User: How does this 93-residue minibinder sit on its target, the HTH-type transcriptional repressor RghR from Clostridia?

Target: MASIGQIIREYREKHGLSLREFAQKAGLSHAYIDKLENGFDPVTKKPVTPTLRTIELLAQAMEMTPEEIMSAAGYISNSSKKEKQHDEATRLFARLSGLTPEGREKVLRELEWIEELERKRFLERKKKQNQEKN

Starting binder: SIRDEIESVRDSIRENFREPFEEAKKKFPEAAAEFEKKMKEREDAGEPDDEPVDVESYSPENREGAEKIQANFLYAQYQLEQLRKGVRAILLQ

A model of the two together, with the target as the first chain:
């Protein structure tokens, strides 16, 4: 099992990249890459955990998917669940692909409408909470 | 319905977080308890349950465990976002 820092270091060594060259490739500071490779922030003495955005940038720089990095770092559940989940998504996508253009547009509008209703419900609950505190 | 099928896949992804969370809970029981409290607070407030874990909002002694829990939560968030993107990409063809 490898840490994200070990994955970065191995990529750099394989491709002859310095820490600064890799940081430039990823669009991240070299100081941050150094923290990731060491696995902790030496000032705070705490582990350094990348954000999803950082993982996306690292993946792009190393020509991997974010999922491949997360899998190599031990963040991912076992492969049988991953395969089952892929099968479910594949069947869903096939069904969506079988819709007419009008059917696709209708489903998209329904999804956007539901998301807007959920956001409005959320905002109304926040407004009610603020009134009760006042 | 197609809406129900989308939600079934989303629920499957949410279950993939639970097992790694139970393992993290064994090593970091106080951080896991704080995570559960924060998620309950989100639920009670009607907030979305798909926002990133904010490690800095944890008690200082629990932040190491929170970072491990965040890693598992990040994967689930990534999968949900990829599902959302995939559905939209097909519907917009």
């Amino acid at each position: 099992m490898a840490s994200i820092g070990q994955i970065i270091r191995e990529y750099r060594e394989k491709h002859g990249l310095s820490l600064r060259e890799f940081a430039q490739k990823a669009g991240l500071s070299h100081a941050y890459i150094d923290k990731l490779e060491n696995g902790f922030d030496p000032v705070t003495k705490k582990p350094v955990t990348p954000t999803l955005r950082t993982i996306e940038l690292l993946a792009q720089a190393m020509e991997m998917t974010p999922e491949e990095i997360m899998s190599a770092a031990g963040y991912i559940s076992n492969s049988s669940k991953k395969e089952k989940q892929h099968d479910e998504a594949t069947r869903l996508f096939a069904r969506l692909s079988g819709l007419t253009p009008e059917g696709r547009e209708k489903v998209l509008r329904e999804l956007e409408w539901i998301e807007e209703l959920e956001r409005k419900r959320f905002l109304e609950r926040k407004k009610k909470q603020n009134q009760e505190k006042n | 319905s197609i809406r129900d099928e989308i939600e079934s896949v989303r629920d499957s992804i949410r279950e993939n977080f639970r097992e790694p969370f139970e393992e993290a809970k064994k090593k970091f029981p106080e951080a896991a308890a704080e995570f559960e409290k924060k998620m309950k607070e989100r639920e009670d407030a009607g907030e979305p349950d798909d926002e990133p874990v904010d490690v800095e909002s944890y008690s200082p002694e629990n932040r190491e465990g929170a970072e491990k829990i965040q890693a598992n939560f990040l994967y689930a968030q990534y999968q949900l976002e990829q599902l959302r993107k995939g559905v939209r990409a097909i519907l917009l063809q």

Advisor: Mainly through two helices. Helix 1 runs along target Gln85, Glu88, Leu92 and Arg95, while helix 3 reaches from target Leu52 and Met70 to Phe93, Leu96 and Leu108. All structures and outcomes here are computed predictions, unverified by measurement.

User: In round one, does the binder gain or lose affinity with methionine in place of both Arg3 and Leu91?

Advisor: It loses predicted affinity, so the starting design remains the parent, the best so far. Arg3 rested on target Ile114, and Leu91 on target Arg104, Val107 and Leu108. The variant cannot be placed reliably, so contacts cannot explain the loss.

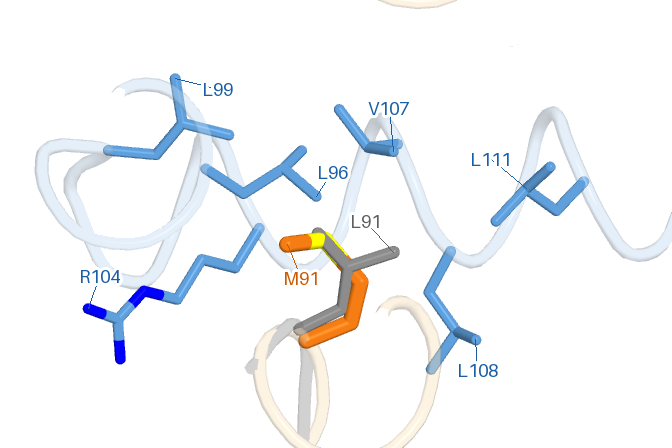
Methionine in place of Leu91 near target Arg104, Val107 and Leu108, with the old side chain gray, the new orange and target residues blue. Here and below, any dashes link polar atoms that lie close in one sampled model; the discussion ignores those that don't recur across predictions.

User: Is glutamate in place of Ile6, with tyrosine in place of Arg88, harmful or helpful?

Advisor: Very harmful, the prediction suggests. Ile6 lay against target Leu92 and Leu111, and Arg88 paired with target Glu112. No dependable pose emerges, but burying a charge between leucines is plausibly costly.

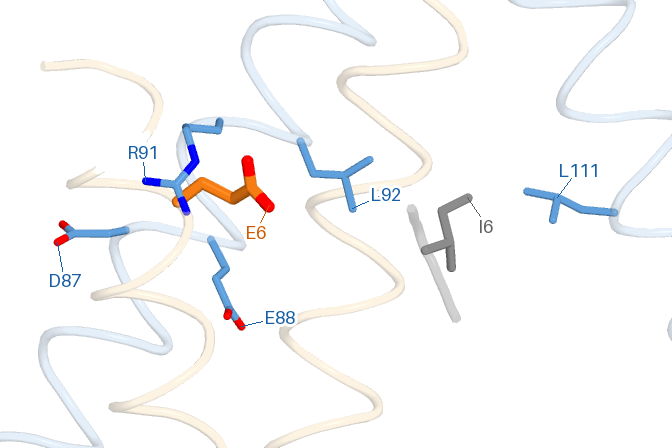
Glutamate in place of Ile6, overlaid on the parent's pose near target Leu92 and Leu111.

User: What should isoleucine in place of Arg63, with tyrosine in place of Arg88, do to binding?

Advisor: It is expected to strengthen it, and both carry forward. Tyr88 trades the salt bridge to target Glu112 for packing against Leu108 and Glu115, hydrogen-bonding to the latter. Ile63 grazes target Pro47, where arginine had no lasting contact. This points to Glu6 as the previous round's likely problem.

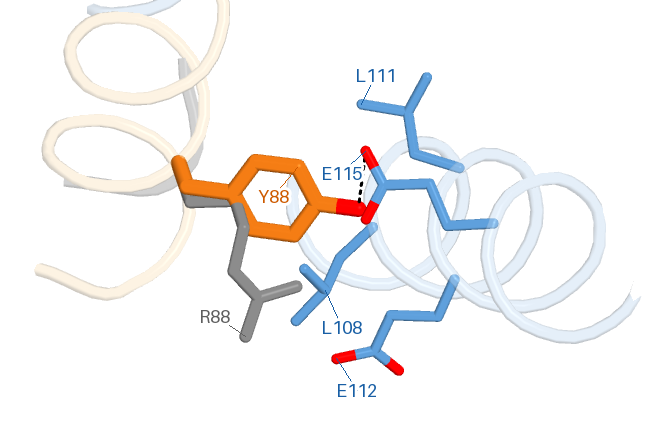
Tyrosine in place of Arg88, beside target Leu108, Glu112 and Glu115.

User: Does leucine in place of Gly46, with glycine in place of Ala71, enhance binding?

Advisor: Yes, modelled binding improves greatly, and both join the parent. Leu46 gives a previously unengaged loop position a side chain against target Arg125, Lys126 and Gln129, whose hydrocarbon stretches may suit it. Gly71 only brushes target Tyr75, where alanine packed. Their contributions cannot be separated.

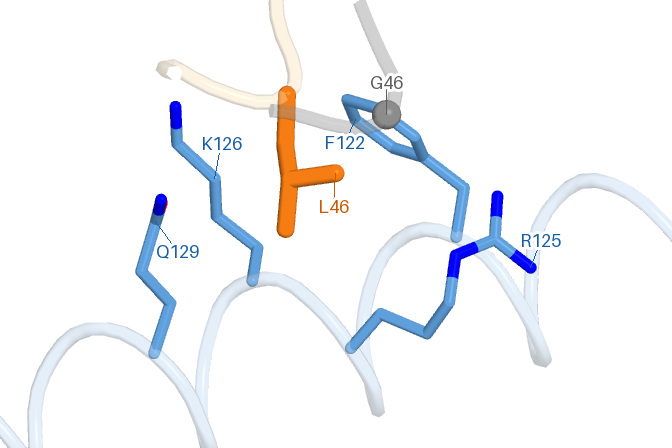
Leucine in place of Gly46, near target Arg125, Lys126 and Gln129.

User: Would the binder lose grip with threonine in place of Ser8 and arginine in place of Leu91?

Advisor: Yes, its predicted grip loosens sharply. Thr8 loses serine's hydrogen bond to target Glu88. Arg91 keeps target Leu108 but leaves Val107 and Arg104, perhaps because a positive charge fits poorly on a greasy patch beside another arginine.

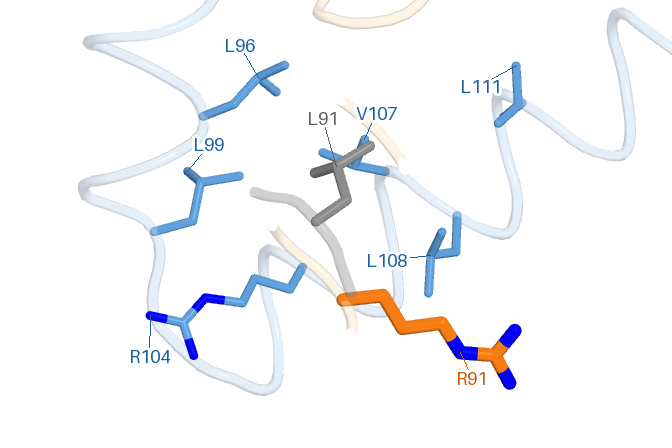
Arginine in place of Leu91, with target Arg104, Val107 and Leu108.

User: Does affinity rise or fall with lysine in place of Ser12 and glutamine in place of Ile13?

Advisor: Computed affinity falls steeply. Lys12 turns a hydrogen bond to target Glu88 into a salt bridge, but both helix 1 positions lose their packing on target Gln85, and binder Ser8 loses its hydrogen bond. The charge pair apparently cannot compensate.

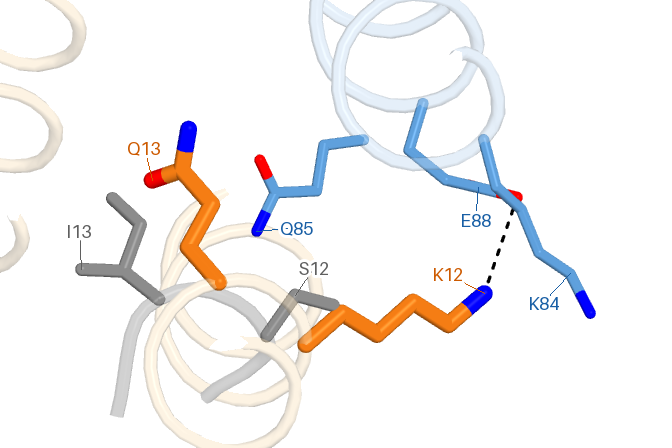
Lysine and glutamine in place of Ser12 and Ile13, near target Gln85 and Glu88.

User: Does glutamine in place of Glu5, with isoleucine in place of Val87, help or harm?

Advisor: Neither, going by the prediction, so the parent stays. Gln5 holds target Arg95 by a hydrogen bond instead of a salt bridge, Ile87 keeps target Leu96, and both reach target Leu92. Extra packing may offset the lost charge pair.

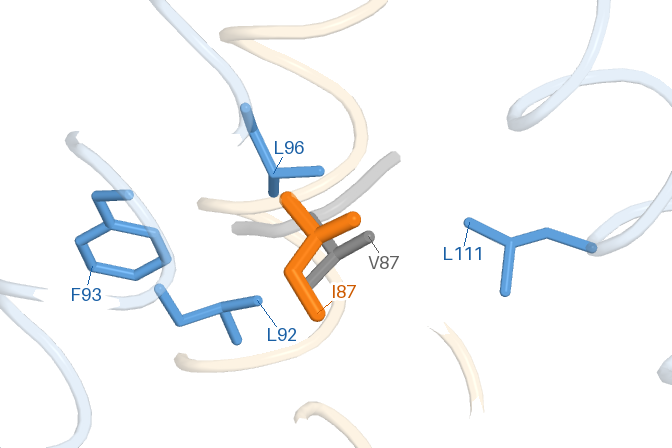
Isoleucine in place of Val87, near target Leu92 and Leu96.

User: What would you expect from aspartate in place of Asn16 and arginine in place of the binder's Tyr75?

Advisor: Much weaker predicted binding. Asn16 hydrogen-bonded to target Ser79 and Gln85, while the tyrosine lay on target Met70 and Ile76 and bonded to Glu67. With no trustworthy pose, blaming the lost ring or either new charge is guesswork.

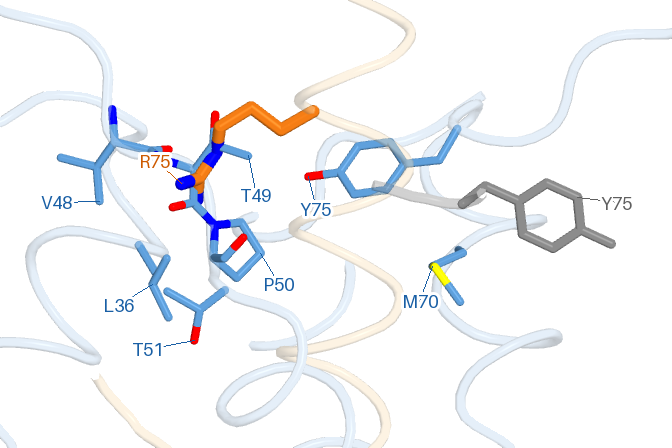
Arginine in place of binder Tyr75, overlaid on the parent's pose with target Pro50, Met70 and Tyr75.

User: Is binding enhanced by leucine in place of Asn16 and serine in place of Pro20?

Advisor: Yes, predicted binding improves, making this the new parent. Leu16 gives up asparagine's hydrogen bonds and nestles against target Ile76, Lys81 and Gln85, suggesting that nonpolar bulk suits this spot. Ser20 skims target Ile76, whereas proline rested on Ser77. Binder Glu19 also gains a salt bridge to target Lys81.

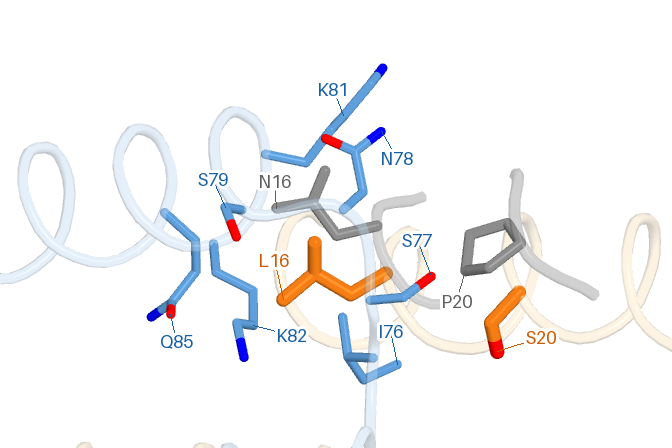
Leucine and serine in place of Asn16 and Pro20, near target Ile76, Lys81 and Gln85.

User: Would histidine in place of Lys68 and aspartate in place of Gln77 loosen the grip?

Advisor: Yes, the modelled grip loosens. His68 keeps the hydrogen bond to target Gly74's backbone and adds contact with Met1, while Asp77 loses a faint touch on target Leu52. The binder also shifts, obscuring the cause.

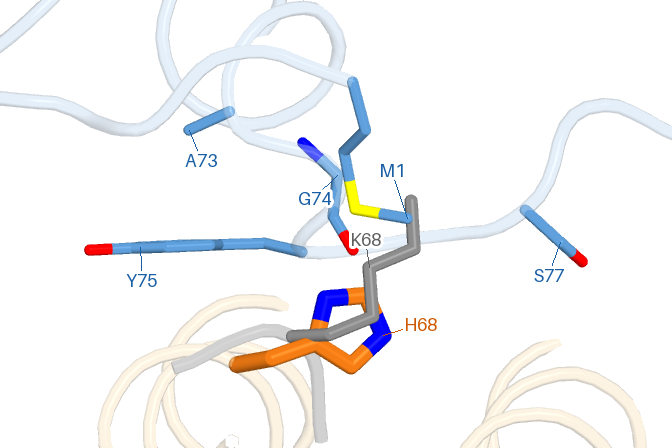
Histidine in place of Lys68, beside target Met1 and Gly74.

User: Is affinity gained or lost with lysine in place of Ile2 and leucine in place of Tyr88?

Advisor: A large loss is predicted. Ile2 leaned on target Arg95 and Val107, and Tyr88 on target Leu108, Leu111 and Glu115. The new pose is uncertain, but lysine could repel that arginine, and leucine cannot make tyrosine's hydrogen bond.

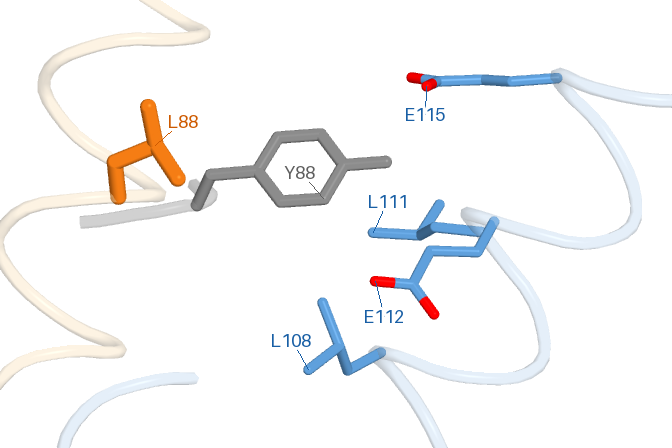
Leucine in place of Tyr88, overlaid on the parent's pose near target Leu108, Leu111 and Glu115.

User: Is proline in place of Ile63, with asparagine in place of Gln77, helpful or harmful?

Advisor: Harmful, as modelled. Ile63 in this parent covers target Phe40 and Pro47; proline keeps only the latter and may disturb helix 3. Asn77 loses the light contact with target Leu52, so either substitution could matter.

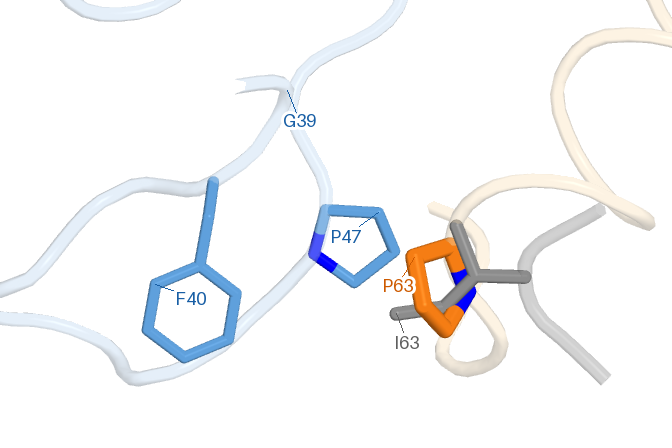
Proline in place of Ile63, near target Phe40 and Pro47.

User: How might methionine in place of Val9 and tryptophan in place of Tyr78 affect binding?

Advisor: They are expected to weaken it. Met9 keeps target Glu88 and Ala89 but loses Leu92. Trp78 adds target Glu67 to Leu52, Pro66 and Met70, yet binder Ser12, Ile13 and Leu16 each lose a contact. The extra bulk may unseat helix 1.

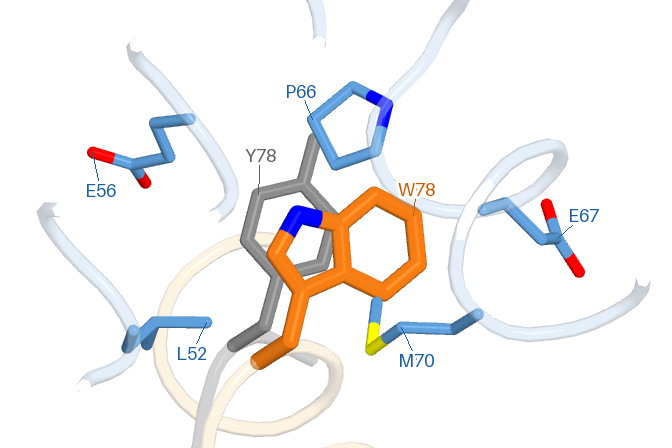
Tryptophan in place of Tyr78, among target Leu52, Pro66, Glu67 and Met70.

User: Does methionine in place of Glu81, with glutamate in place of Leu91, improve binding?

Advisor: No, computed binding drops heavily. Met81 removes a negative charge near target Glu56, but Glu91 loses target Val107 and Leu108, scarcely reaching Arg104, and the pose moves. Lost hydrophobic packing probably outweighs any relief from repulsion.

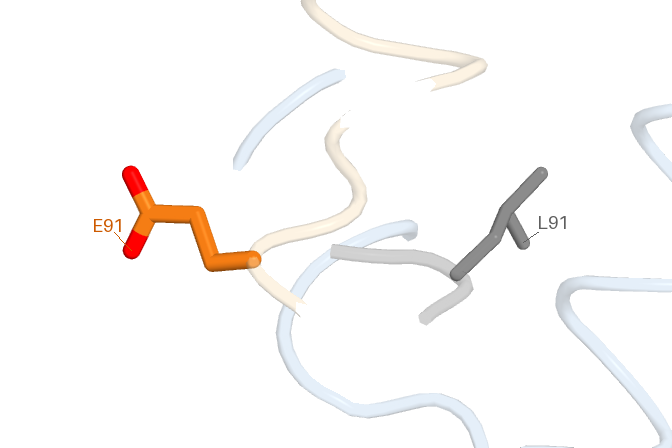
Glutamate in place of Leu91, with the parent overlaid on the new pose and no target residue near enough to draw.

User: Would the grip slacken with leucine in place of Asn72 and aspartate in place of Leu74?

Advisor: Yes, markedly, in the prediction. Leu72 cannot keep asparagine's hydrogen bond to target Ile76's backbone. Leu74 sat against target Pro50, Thr51 and Leu52, a largely nonpolar surface that the short, charged aspartate only skirts.

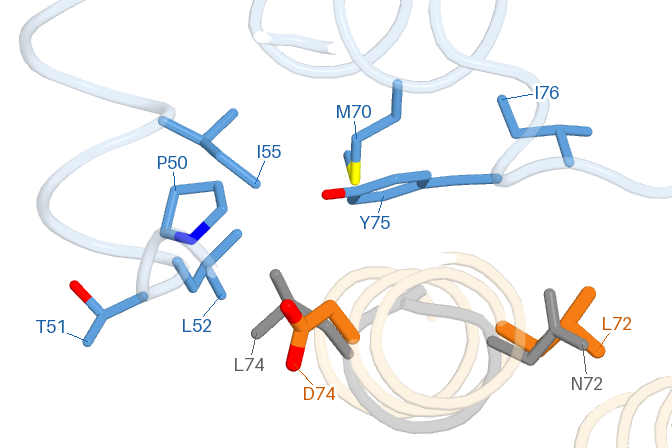
Leucine and aspartate in place of Asn72 and Leu74, near target Pro50, Leu52 and Ile76.

User: Which way does affinity go with threonine in place of binder Tyr75 and tyrosine in place of Leu91?

Advisor: Far down, as computed. Binder Tyr75 spanned target Glu67, Met70, Ile76 and Lys82. Threonine may be too short for that, and tyrosine too bulky for Leu91's site, though no reliable pose supports either idea.

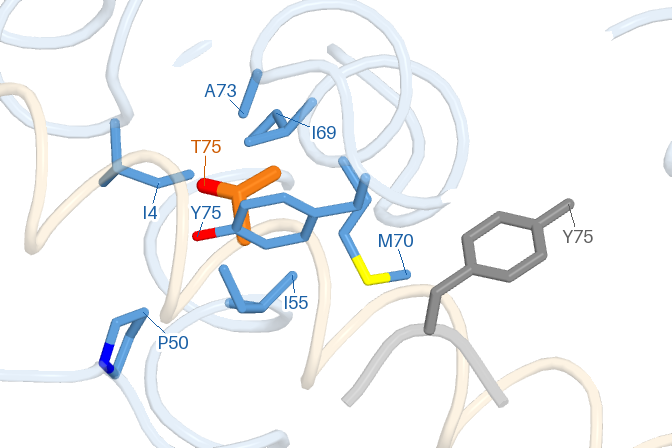
Threonine in place of binder Tyr75, overlaid on the parent's pose with target Ile55, Met70 and Tyr75.

User: Does phenylalanine in place of Asn72, with tryptophan in place of Leu91, hurt or help?

Advisor: It is predicted to hurt badly. Phe72 loses asparagine's hold on target Ile76, Trp91 retains only target Leu108, and the binder shifts. Being hydrophobic may not suffice at position 91; shape seems to count too.

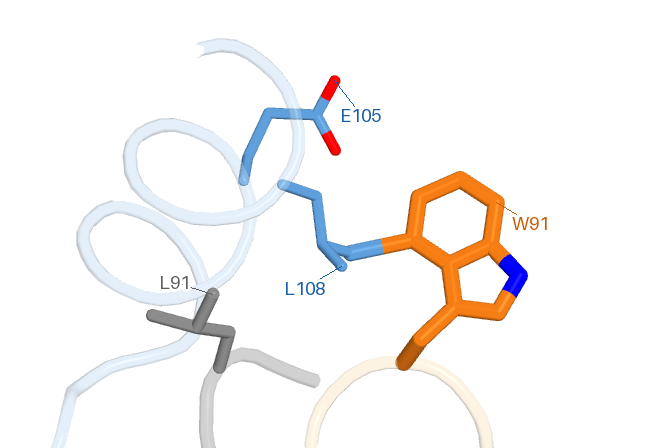
Tryptophan in place of Leu91, with the parent overlaid on the new pose near target Glu105 and Leu108.

User: What would phenylalanine in place of Val55 and arginine in place of Tyr88 do to binding?

Advisor: Probably weaken it, by the prediction. Phe55 loses valine's glancing contacts with target Pro47 and Thr49. Arg88 merely brushes target Leu108, without tyrosine's packing or its hydrogen bond to target Glu115, which suggests the ring is useful there.

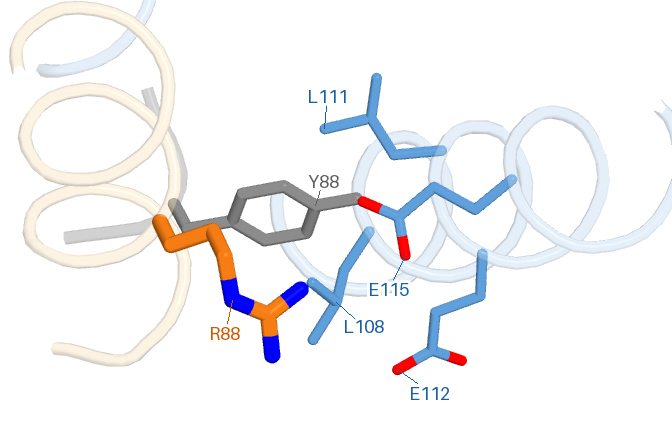
Arginine in place of Tyr88, near target Leu108, Leu111 and Glu115.

User: Which design comes out best overall?

Advisor: The parent from round nine, carrying Leu16, Ser20, Leu46, Ile63, Gly71 and Tyr88. It is predicted to bind far better than the start, with a confidently modelled interface.

Final binder: SIRDEIESVRDSIRELFRESFEEAKKKFPEAAAEFEKKMKEREDALEPDDEPVDVESYSPENIEGAEKIQGNFLYAQYQLEQLRKGVYAILLQ

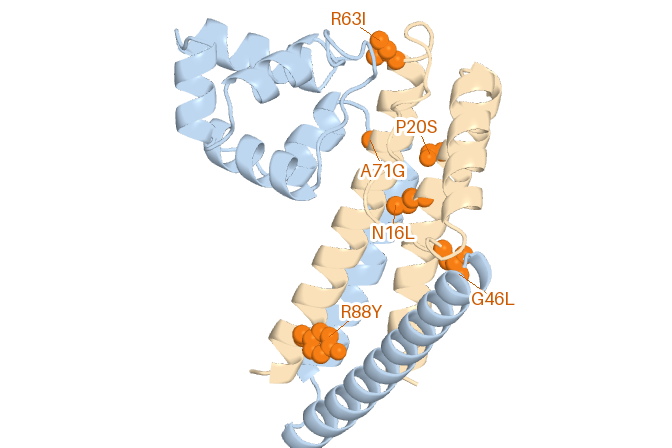
The final complex, target pale blue and binder pale orange, with substituted side chains as orange spheres.

User: What does this target want from a binder?

Advisor: The predictions favor well-fitted hydrophobic packing along both helices. On helix 3, that means Leu91 against target Val107 and Leu108, Leu74 and Tyr78 around target Leu52, and Ile63 on target Phe40 and Pro47. Tyrosines at binder positions 75 and 88 combine packing with hydrogen bonds to target glutamates, while binder Asn72 bonds to the target's backbone.

On helix 1, they favor aliphatic side chains at positions 2, 6, 9, 13 and 16, flanked by Glu5 and Glu19 pairing with target Arg95 and Lys81. Binder Leu46 and Gly71 bring the largest gain together, although the leucine's contacts do not persist in the final model.

They disfavor charges at binder positions 2, 6, 74, 75 and 91, extra bulk at 9 and 78 together, and every tested replacement for Leu91. Because substitutions come in pairs, each single-position preference remains an inference.